# Fitting a nanobody to a MarR family regulator

A glutamate on one of the target's helices makes an unusual docking point: the starting nanobody hydrogen-bonds to it from three residues on two loops. The target is a MarR family transcriptional regulator from Actinomycetes, possibly just one domain of it.

Target: MSAQPESPQDSTTTRLYLALGRLNRALRRDAKDATIGHGGLSALATLIEQGPQRAGTLAETEGITAPAMTRIVNSLVELGYVERTPDPADGRAQLVAPTTSGTALVLDKRAVRLRALQERLDRLSEDERAAVTTALAALENLTSEMS

Starting nanobody: QVQLQESGGGLVMTGGSLRLSCAVSGRTVSTFNMAWFRQAPGKEREFVSGMNGNNGYTYSADSVKDRFTISRDKTKNTVYLQMNSLKPEDTAVYYCAAGDKRLGFLFVLLGPAAYWGQGTQVTVSS

The predicted pose of the binder on its target:
Amino acid sequence: MSAQPESPQDSTTTRLYLALGRLNRALRRDAKDATIGHGGLSALATLIEQGPQRAGTLAETEGITAPAMTRIVNSLVELGYVERTPDPADGRAQLVAPTTSGTALVLDKRAVRLRALQERLDRLSEDERAAVTTALAALENLTSEMS
Amino acid sequence: QVQLQESGGGLVMTGGSLRLSCAVSGRTVSTFNMAWFRQAPGKEREFVSGMNGNNGYTYSADSVKDRFTISRDKTKNTVYLQMNSLKPEDTAVYYCAAGDKRLGFLFVLLGPAAYWGQGTQVTVSS
Repeated sequence: MSAQPESPQDSTTTRLYLALGRLNRALRRDAKDATIGHGGLSALATLIEQGPQRAGTLAETEGITAPAMTRIVNSLVELGYVERTPDPADGRAQLVAPTTSGTALVLDKRAVRLRALQERLDRLSEDERAAVTTALAALENLTSEMS
Repeated sequence: QVQLQESGGGLVMTGGSLRLSCAVSGRTVSTFNMAWFRQAPGKEREFVSGMNGNNGYTYSADSVKDRFTISRDKTKNTVYLQMNSLKPEDTAVYYCAAGDKRLGFLFVLLGPAAYWGQGTQVTVSS
């Protein structure tokens, strides 16, 4: 039986992928409020960034089925984080929109994650912190959608 | 070069109104997510109201949401904060802040904005 070969290029990429994923998971564990899941927080953030939209459009953006998004939206409405409002373009249709409480929740969760990240950075050596600082521009370029 | 210049502050009686302006130069105001922050003496700077540059969605802190309204005038390249029913606890220096809308609306609401104005004083007396 043959072993599957590994590419040296994949080793560096694999390490970065794993490091980013592990860091993100660790920052999530440091958060104490688990009222809604990551799907709910993602949907809520999308509503804040893109504005009110139909649940079907939101499902497409989040890459999940319409029934799954309906369940998420129902939970967020029950918790007071989103509301349904009539679509001005078609009064028979409804838009999902974030409430003030929903926006506050996302902001709070991001503030907690930033504080947790700062604490982890503070545990690094001075050389390690300098390496992270030097890498920031490259990391930001990885997330750029502009050419 | 991007610059933000606030104006419209001053002394006002409780229950009164003011409109703050934030003139944007160097780039079109619609390229930014815009926000107002305030800082009272001895307190941390706090978020007041923000506007998503892409879709015009606004979000305001609970303490002001029914009294303050953020708006913009693209032809004057200016953002406004209409402040009604003012209370003594609204006394603060008010700052205009801008973040590139491609980086996201939530980014500017968290406070680390790319551009800040110098601030304008609002004093609400009894």

All structures and binding outcomes here are computed predictions, not measurements. Numbering runs sequentially along each chain, with no antibody scheme, and every substitution is in the binder.

That glutamate is the target's Glu49, and its partners are the binder's Asn52 in CDR2 and Phe105 and Leu106 in CDR3. Each variant is made from the best design so far and compared with it.

## N55T

Q: The binder's Asn55, in CDR2, hydrogen-bonds to the backbone of the target's Gln50. Is N55T predicted to outperform the starting design?

A: No, they perform alike. Threonine only grazes the target's Gln50 and Gly51, so the lost hydrogen bond seems dispensable. The starting design stays.

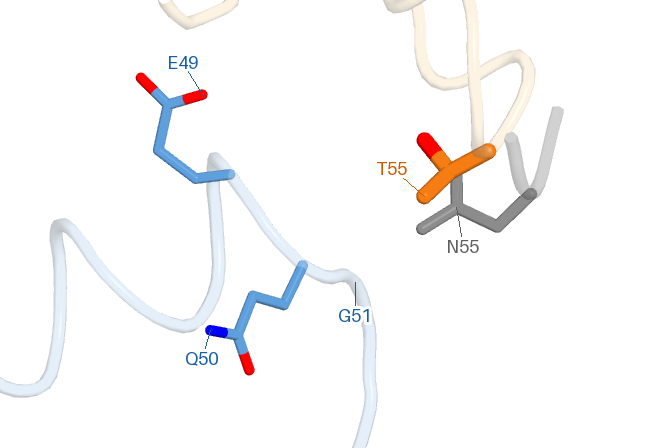
N55T beside the target's Glu49, Gln50 and Gly51, with the old side chain gray, the new one orange and target residues blue. The close-ups each come from a single predicted structure, whose polar contacts are dashed; the text goes by what most predictions agree on, which may be fewer bonds.

## Y59L

Q: Tyr59, in the binder's CDR2, rests on the target's Thr100, Thr103 and Leu107. Is Y59L predicted to be the better binder?

A: No, it is predicted comparable and is not kept. Leucine moves to the target's Ile48. The binder's Phe105 and Leu106 lose some packing while its Phe47 and Tyr57 gain some, which may even things out.

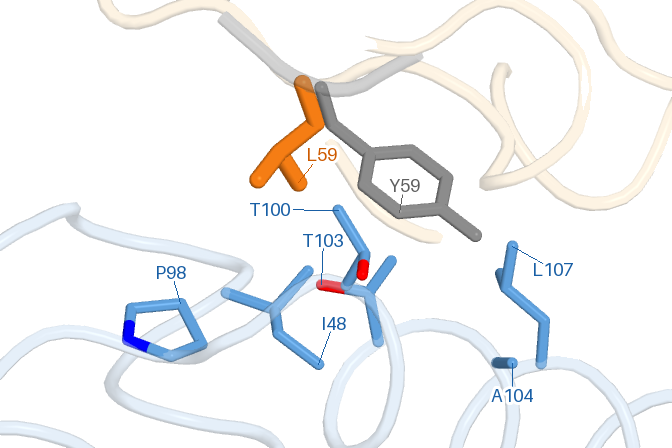
Y59L with the target's Ile48, Thr100, Thr103 and Leu107.

## F105Y/L109M

Q: In the binder's CDR3, Phe105 lies against the target's Ile48 and bonds through its backbone to Glu49, while Leu109 touches the target's Leu107. Say we engineer in F105Y/L109M: gain, loss or no real change in predicted binding?

A: Loss. Both new residues keep the old contacts, so these offer no explanation, and neither substitution can be singled out.

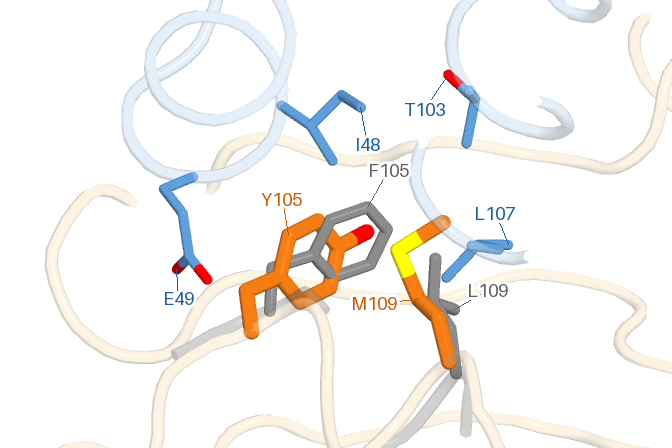
F105Y/L109M with the target's Ile48, Glu49 and Leu107.

## Y57R/L109M

Q: The binder's Tyr57, in CDR2, packs against the target's Ile48 and Pro98 and hydrogen-bonds to Thr103; its Leu109 meets the target's Leu107. Is Y57R/L109M a stronger or a weaker predicted binder?

A: A weaker one. Arginine trades those contacts for the target's Pro52, and the binder's Phe105 leaves Ile48. Methionine still reaches the target's Leu107. Losing the ring may hurt, but L109M appears in both weaker pairs and could contribute.

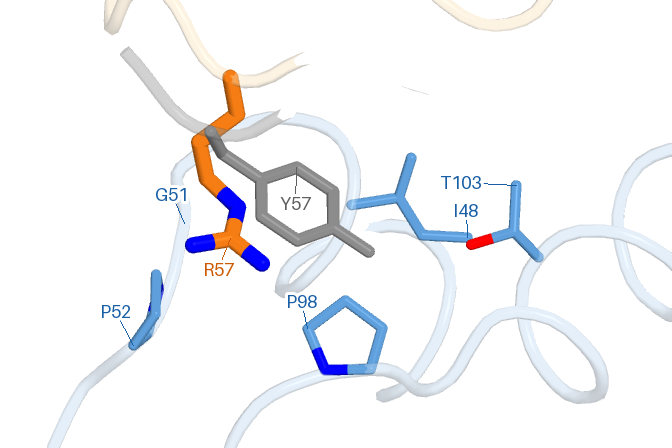
Y57R with the target's Ile48, Pro52, Pro98 and Thr103.

## L106V/L110P

Q: The binder's Leu106 nestles among the target's Ala45, Ile48, Glu49, Val106, Leu107 and Arg110. Its CDR3 neighbor Leu110 also touches the last two. Is L106V/L110P predicted to disrupt association?

A: Yes, severely, and no reliable bound structure emerges. Valine may be too short for the pocket, and proline may distort the loop. Either could be responsible.

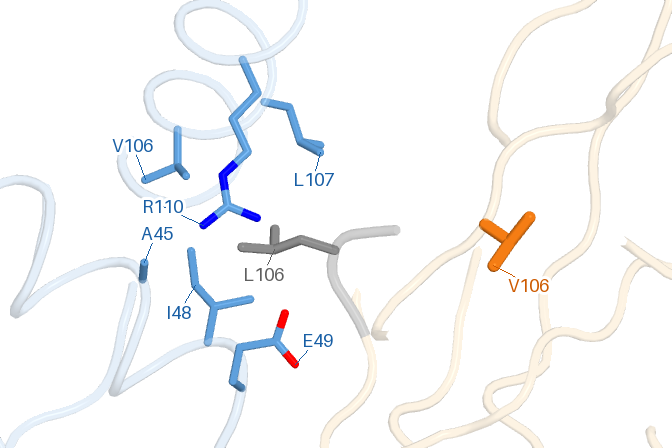
L106V laid onto the earlier design's pose, among the target's Ala45, Ile48, Glu49, Val106, Leu107 and Arg110.

## N55L

Q: The binder's Asn55 still bonds to the backbone of the target's Gln50. Is N55L expected to outperform the best design so far?

A: No, it underperforms by a wide margin. Leucine brushes the target's Gln50 and Gly51, much as threonine does at no cost, so the missing bond cannot be the whole story. Perhaps a larger, nonpolar side chain suits this polar edge poorly.

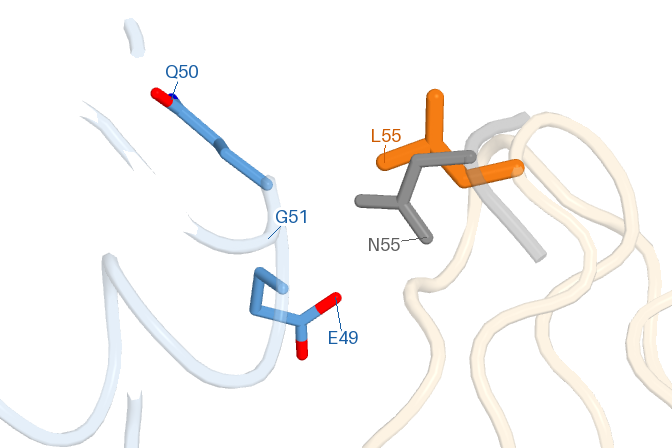
N55L with the target's Glu49, Gln50 and Gly51.

## P112L

Q: Pro112, late in the binder's CDR3, makes no lasting contact with the target. Is P112L predicted to be the better binder?

A: Yes, predicted better. The new leucine reaches the target's Leu114, probably extending the hydrophobic contact along that helix. Removing proline may also let the loop settle. P112L becomes the best design so far.

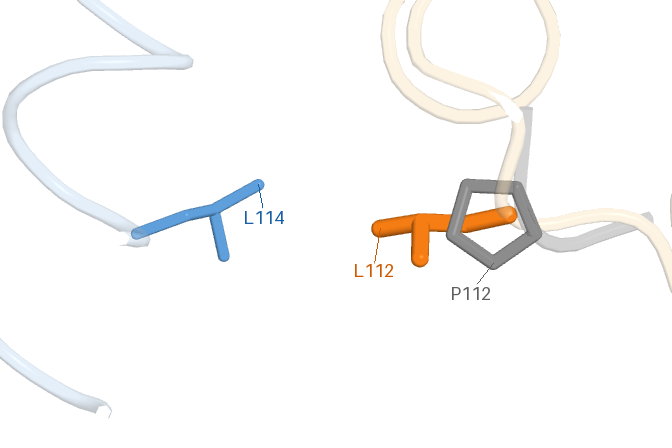
P112L with the target's Leu114.

## G104A

Q: Gly104, in the binder's CDR3, only skims the target's Glu49. With G104A, should we expect a gain, a loss or no real change in binding?

A: A loss. Alanine adds no firmer contact, and the binder's Tyr59 comes off the target's Ala104. Glycine may permit a backbone shape that alanine disfavors, so it stays.

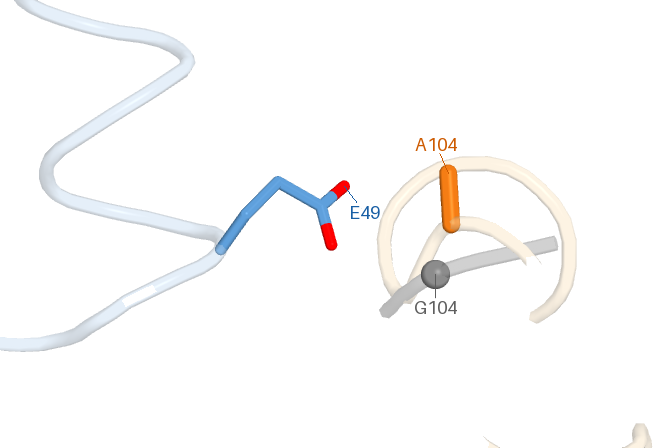
G104A with the target's Glu49.

## V29I/N55T

Q: The binder's Val29, in CDR1, has no consistent target contact, and its Asn55 now sits only loosely beside the target's Ile48 through Gly51. Which describes V29I/N55T: a stronger predicted binder or a weaker one?

A: A stronger one, and both substitutions carry forward. Thr55 packs against the target's Gln50, while Ile29 stays off the interface. N55T alone was neutral earlier, so the gain could come from Ile29 shaping the binder, from the changed background, or from the combination.

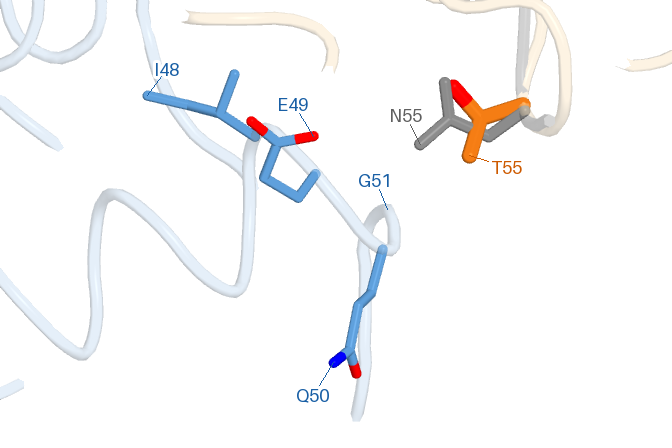
N55T with the target's Ile48, Glu49, Gln50 and Gly51.

## Y57D/F105I

Q: The binder's Tyr57 touches the target's Pro98 and bonds to Thr103; its Phe105 holds the target's Ile48 and Glu49. Does Y57D/F105I disrupt the modelled association?

A: Yes, badly. Isoleucine keeps the backbone bond and packs against both residues, but aspartate hardly reaches the target's Gly51 and Pro52. The binder's Tyr59 also abandons the target's Thr100, Ala104 and Leu107 for Ile48. This CDR2 rearrangement is a plausible cause, though the substitutions are not separated.

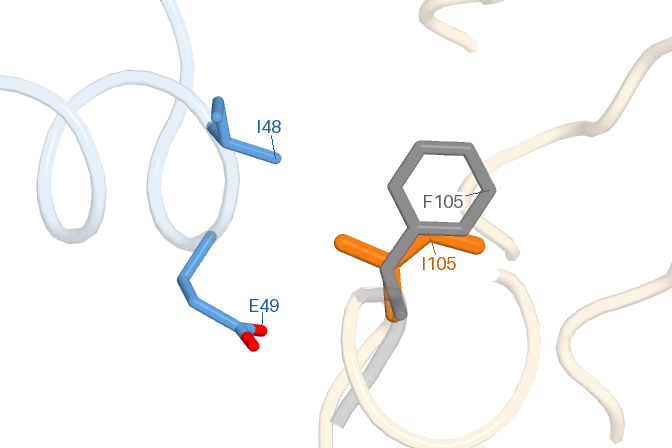
F105I with the target's Ile48 and Glu49.

## F105Y

Q: The binder's Phe105 leans on the target's Ile48 and bonds through its backbone to Glu49. Is F105Y alone predicted to outperform the best design so far?

A: No, it underperforms. Tyrosine keeps both contacts, but the binder's Tyr57 shifts to the target's Pro52, losing Pro98 and the bond to Thr103. The added hydroxyl may unsettle neighboring residues in this background.

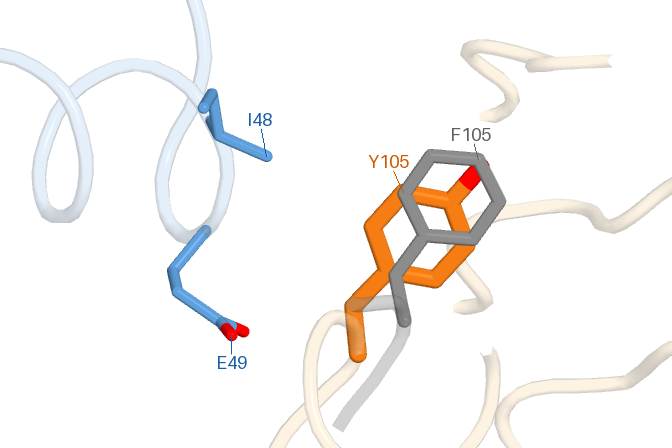
F105Y with the target's Ile48 and Glu49.

## Y59I/F105R

Q: The binder's Tyr59 covers the target's Thr100, Thr103, Ala104 and Leu107, and its Phe105 holds Ile48 and Glu49. Is Y59I/F105R predicted to be the better binder?

A: No, it is predicted far worse, with no convincing docked arrangement. A charge beside the target's hydrophobic Ile48 could be costly, as could a short, branched residue at binder position 59. The earlier tolerance of leucine there doesn't clear isoleucine.

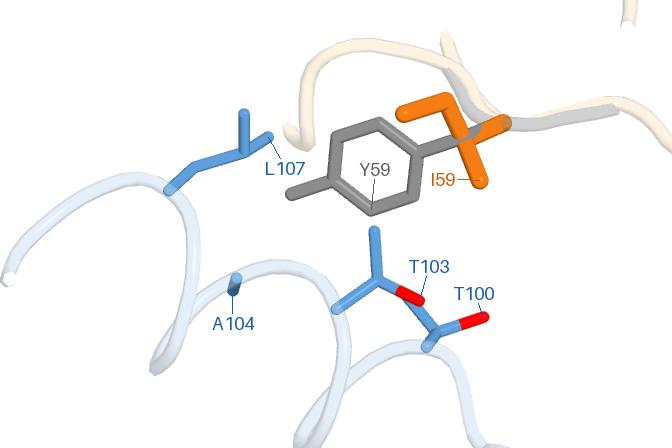
Y59I laid onto the earlier design's pose, with the target's Thr100, Thr103, Ala104 and Leu107.

## F32Y

Q: Phe32, in the binder's CDR1, has no stable contact with the target. Say we introduce F32Y: gain, loss or no real change in predicted binding?

A: No real change. Tyrosine also stays off the target, so its hydroxyl presumably has little to offer. Phenylalanine remains.

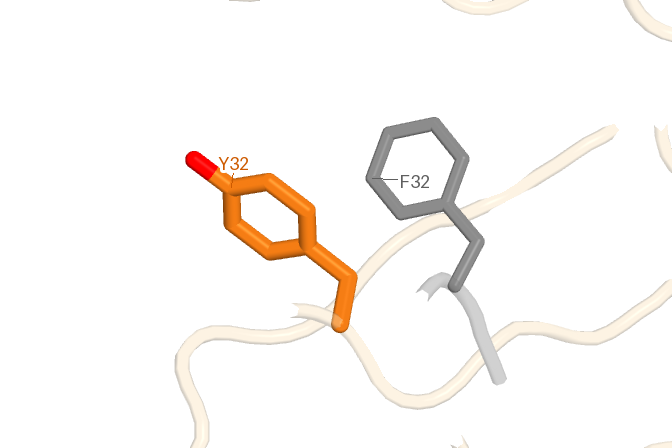
F32Y, with no target residue close enough to draw.

## L106F

Q: The binder's Leu106 sits among the target's Ala45, Ile48, Glu49, Val106 and Leu107, with a backbone bond to Glu49. Is L106F expected to bind more strongly or more weakly?

A: Much more weakly. The ring touches all those residues plus the target's Arg110, and the binder's Tyr57 picks up Ile48, but the bond to Glu49 disappears. The bulkier side chain probably pushes the backbone out of place. Touching more is not the same as fitting better.

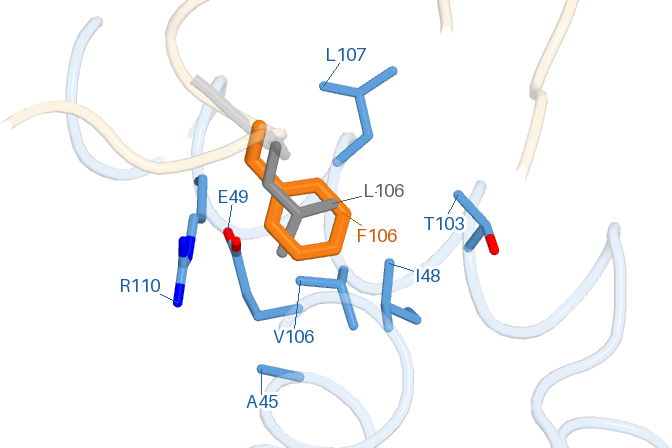
L106F among the target's Ala45, Ile48, Glu49, Val106, Leu107 and Arg110.

## T55N/L110M

Q: The binder's Thr55 rests on the target's Gln50, and its Leu110 on the target's Leu107, Arg110 and Ala111. Is T55N/L110M predicted to disrupt association?

A: Yes, it is weakened. Asparagine regains the bond to the Gln50 backbone and methionine adds the target's Leu114, while the binder's Tyr59 loses the target's Ala104. Methionine's flexibility or the loss of threonine's packing might outweigh the additions; this pair cannot tell us which.

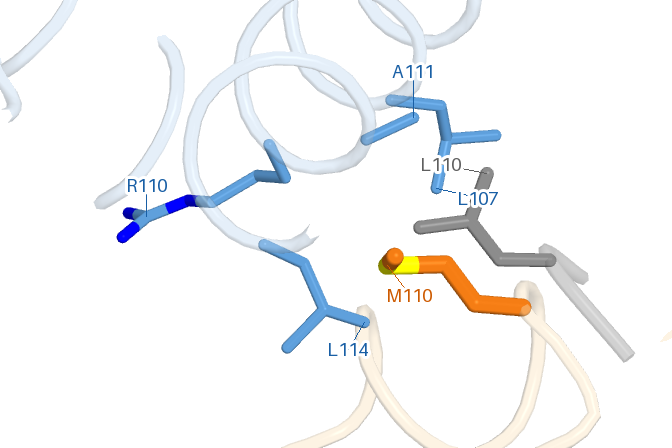
L110M with the target's Leu107, Arg110, Ala111 and Leu114.

## L109S

Q: The binder's Leu109 packs against just the target's Leu107. Is L109S predicted to outperform the best design so far?

A: No, it falls far short, and the complex can no longer be modelled with confidence. Small, polar serine likely leaves a gap in the hydrophobic cluster, and the leucine may also have supported CDR3 itself.

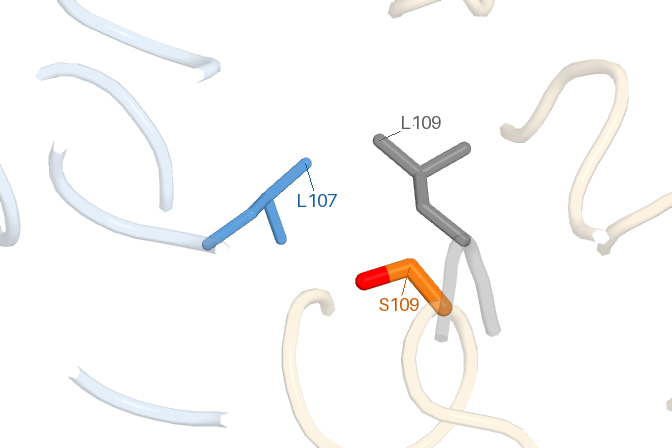
L109S with the target's Leu107.

## F107D

Q: Phe107, in the binder's CDR3, lies against the target's Arg110 and Leu114. Is F107D predicted to be the better binder?

A: Yes, predicted better. Aspartate forms a salt bridge with the target's Arg110. The charge pairing apparently outweighs the ring's packing and the binder's Tyr57 slipping off the target's Pro98. F107D joins the best design so far.

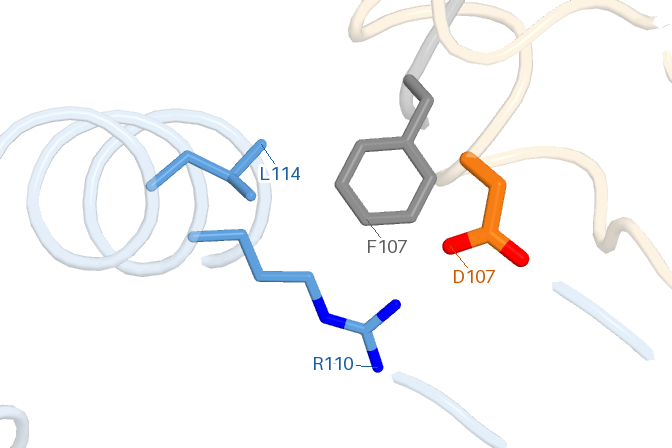
F107D with the target's Arg110 and Leu114.

## F105Y with Asp107 in place

Q: The binder's Phe105 still contacts the target's Ile48 and bonds to Glu49. Does F105Y now bring a predicted gain, a loss or no real change?

A: No real change, so phenylalanine stays. Tyrosine preserves both contacts, and the binder's Tyr57 again trades its bond with the target's Thr103 for Pro52. A similar shift came with a loss earlier, so the contacts don't explain the difference.

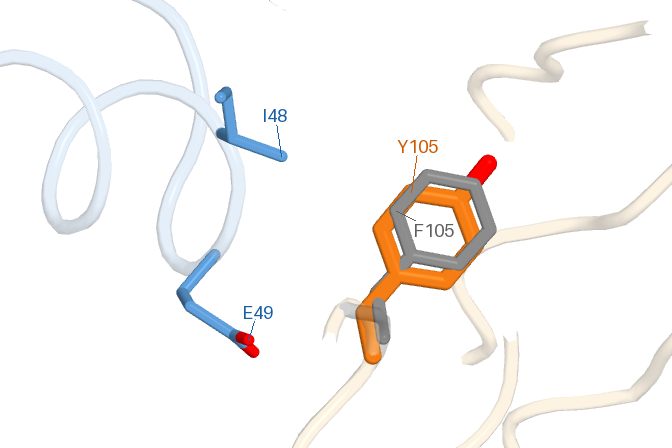
F105Y with the target's Ile48 and Glu49.

## What this target wants

The best design overall carries V29I/N55T/F107D/P112L. It is predicted to bind far better than the start, with a confidently modelled interface.

Final nanobody: QVQLQESGGGLVMTGGSLRLSCAVSGRTISTFNMAWFRQAPGKEREFVSGMNGNTGYTYSADSVKDRFTISRDKTKNTVYLQMNSLKPEDTAVYYCAAGDKRLGFLDVLLGLAAYWGQGTQVTVSS

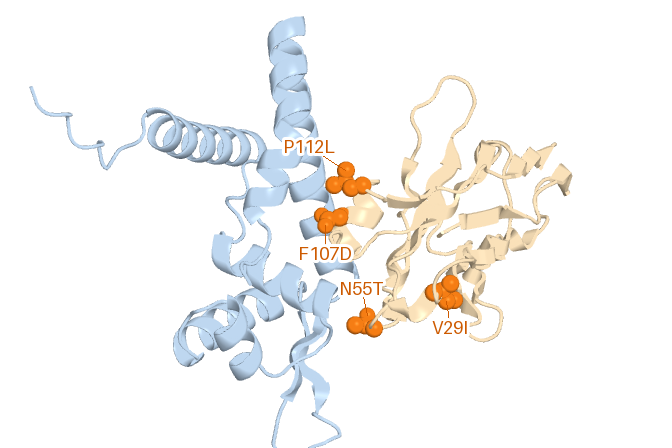
The final complex, with the target pale blue, the binder pale orange and the side chains that differ from the start as orange spheres.

The predictions favor a hydrophobic CDR3 with well-placed charges. The binder's Leu106 fills the central pocket and, with Phe105, bonds through its backbone to the target's Glu49. The binder's Leu109, Leu110 and Leu112 cover the target helix from Leu107 to Leu114. An aspartate at binder position 107 pairs with the target's Arg110, and the binder's unchanged Arg102 pairs with the target's Glu140.

In CDR2, Asn52 bonds to the backbone of the target's Ile48 and Glu49, Tyr57 bonds to the target's Thr103, and Tyr59 lies along that same helix, although leucine was tolerated in its place early on. Binder position 55 does best small and polar, with threonine carried forward alongside Ile29.

Within the binder, the predictions argue against leucine at 55, alanine at 104, phenylalanine at 106 and serine at 109, and tyrosine at 105 is neutral at best. Charged residues at 57 or 105, isoleucine at 59 or 105, valine at 106, methionine at 109 or 110 and proline at 110 also deserve caution, though each fared poorly only as part of a pair.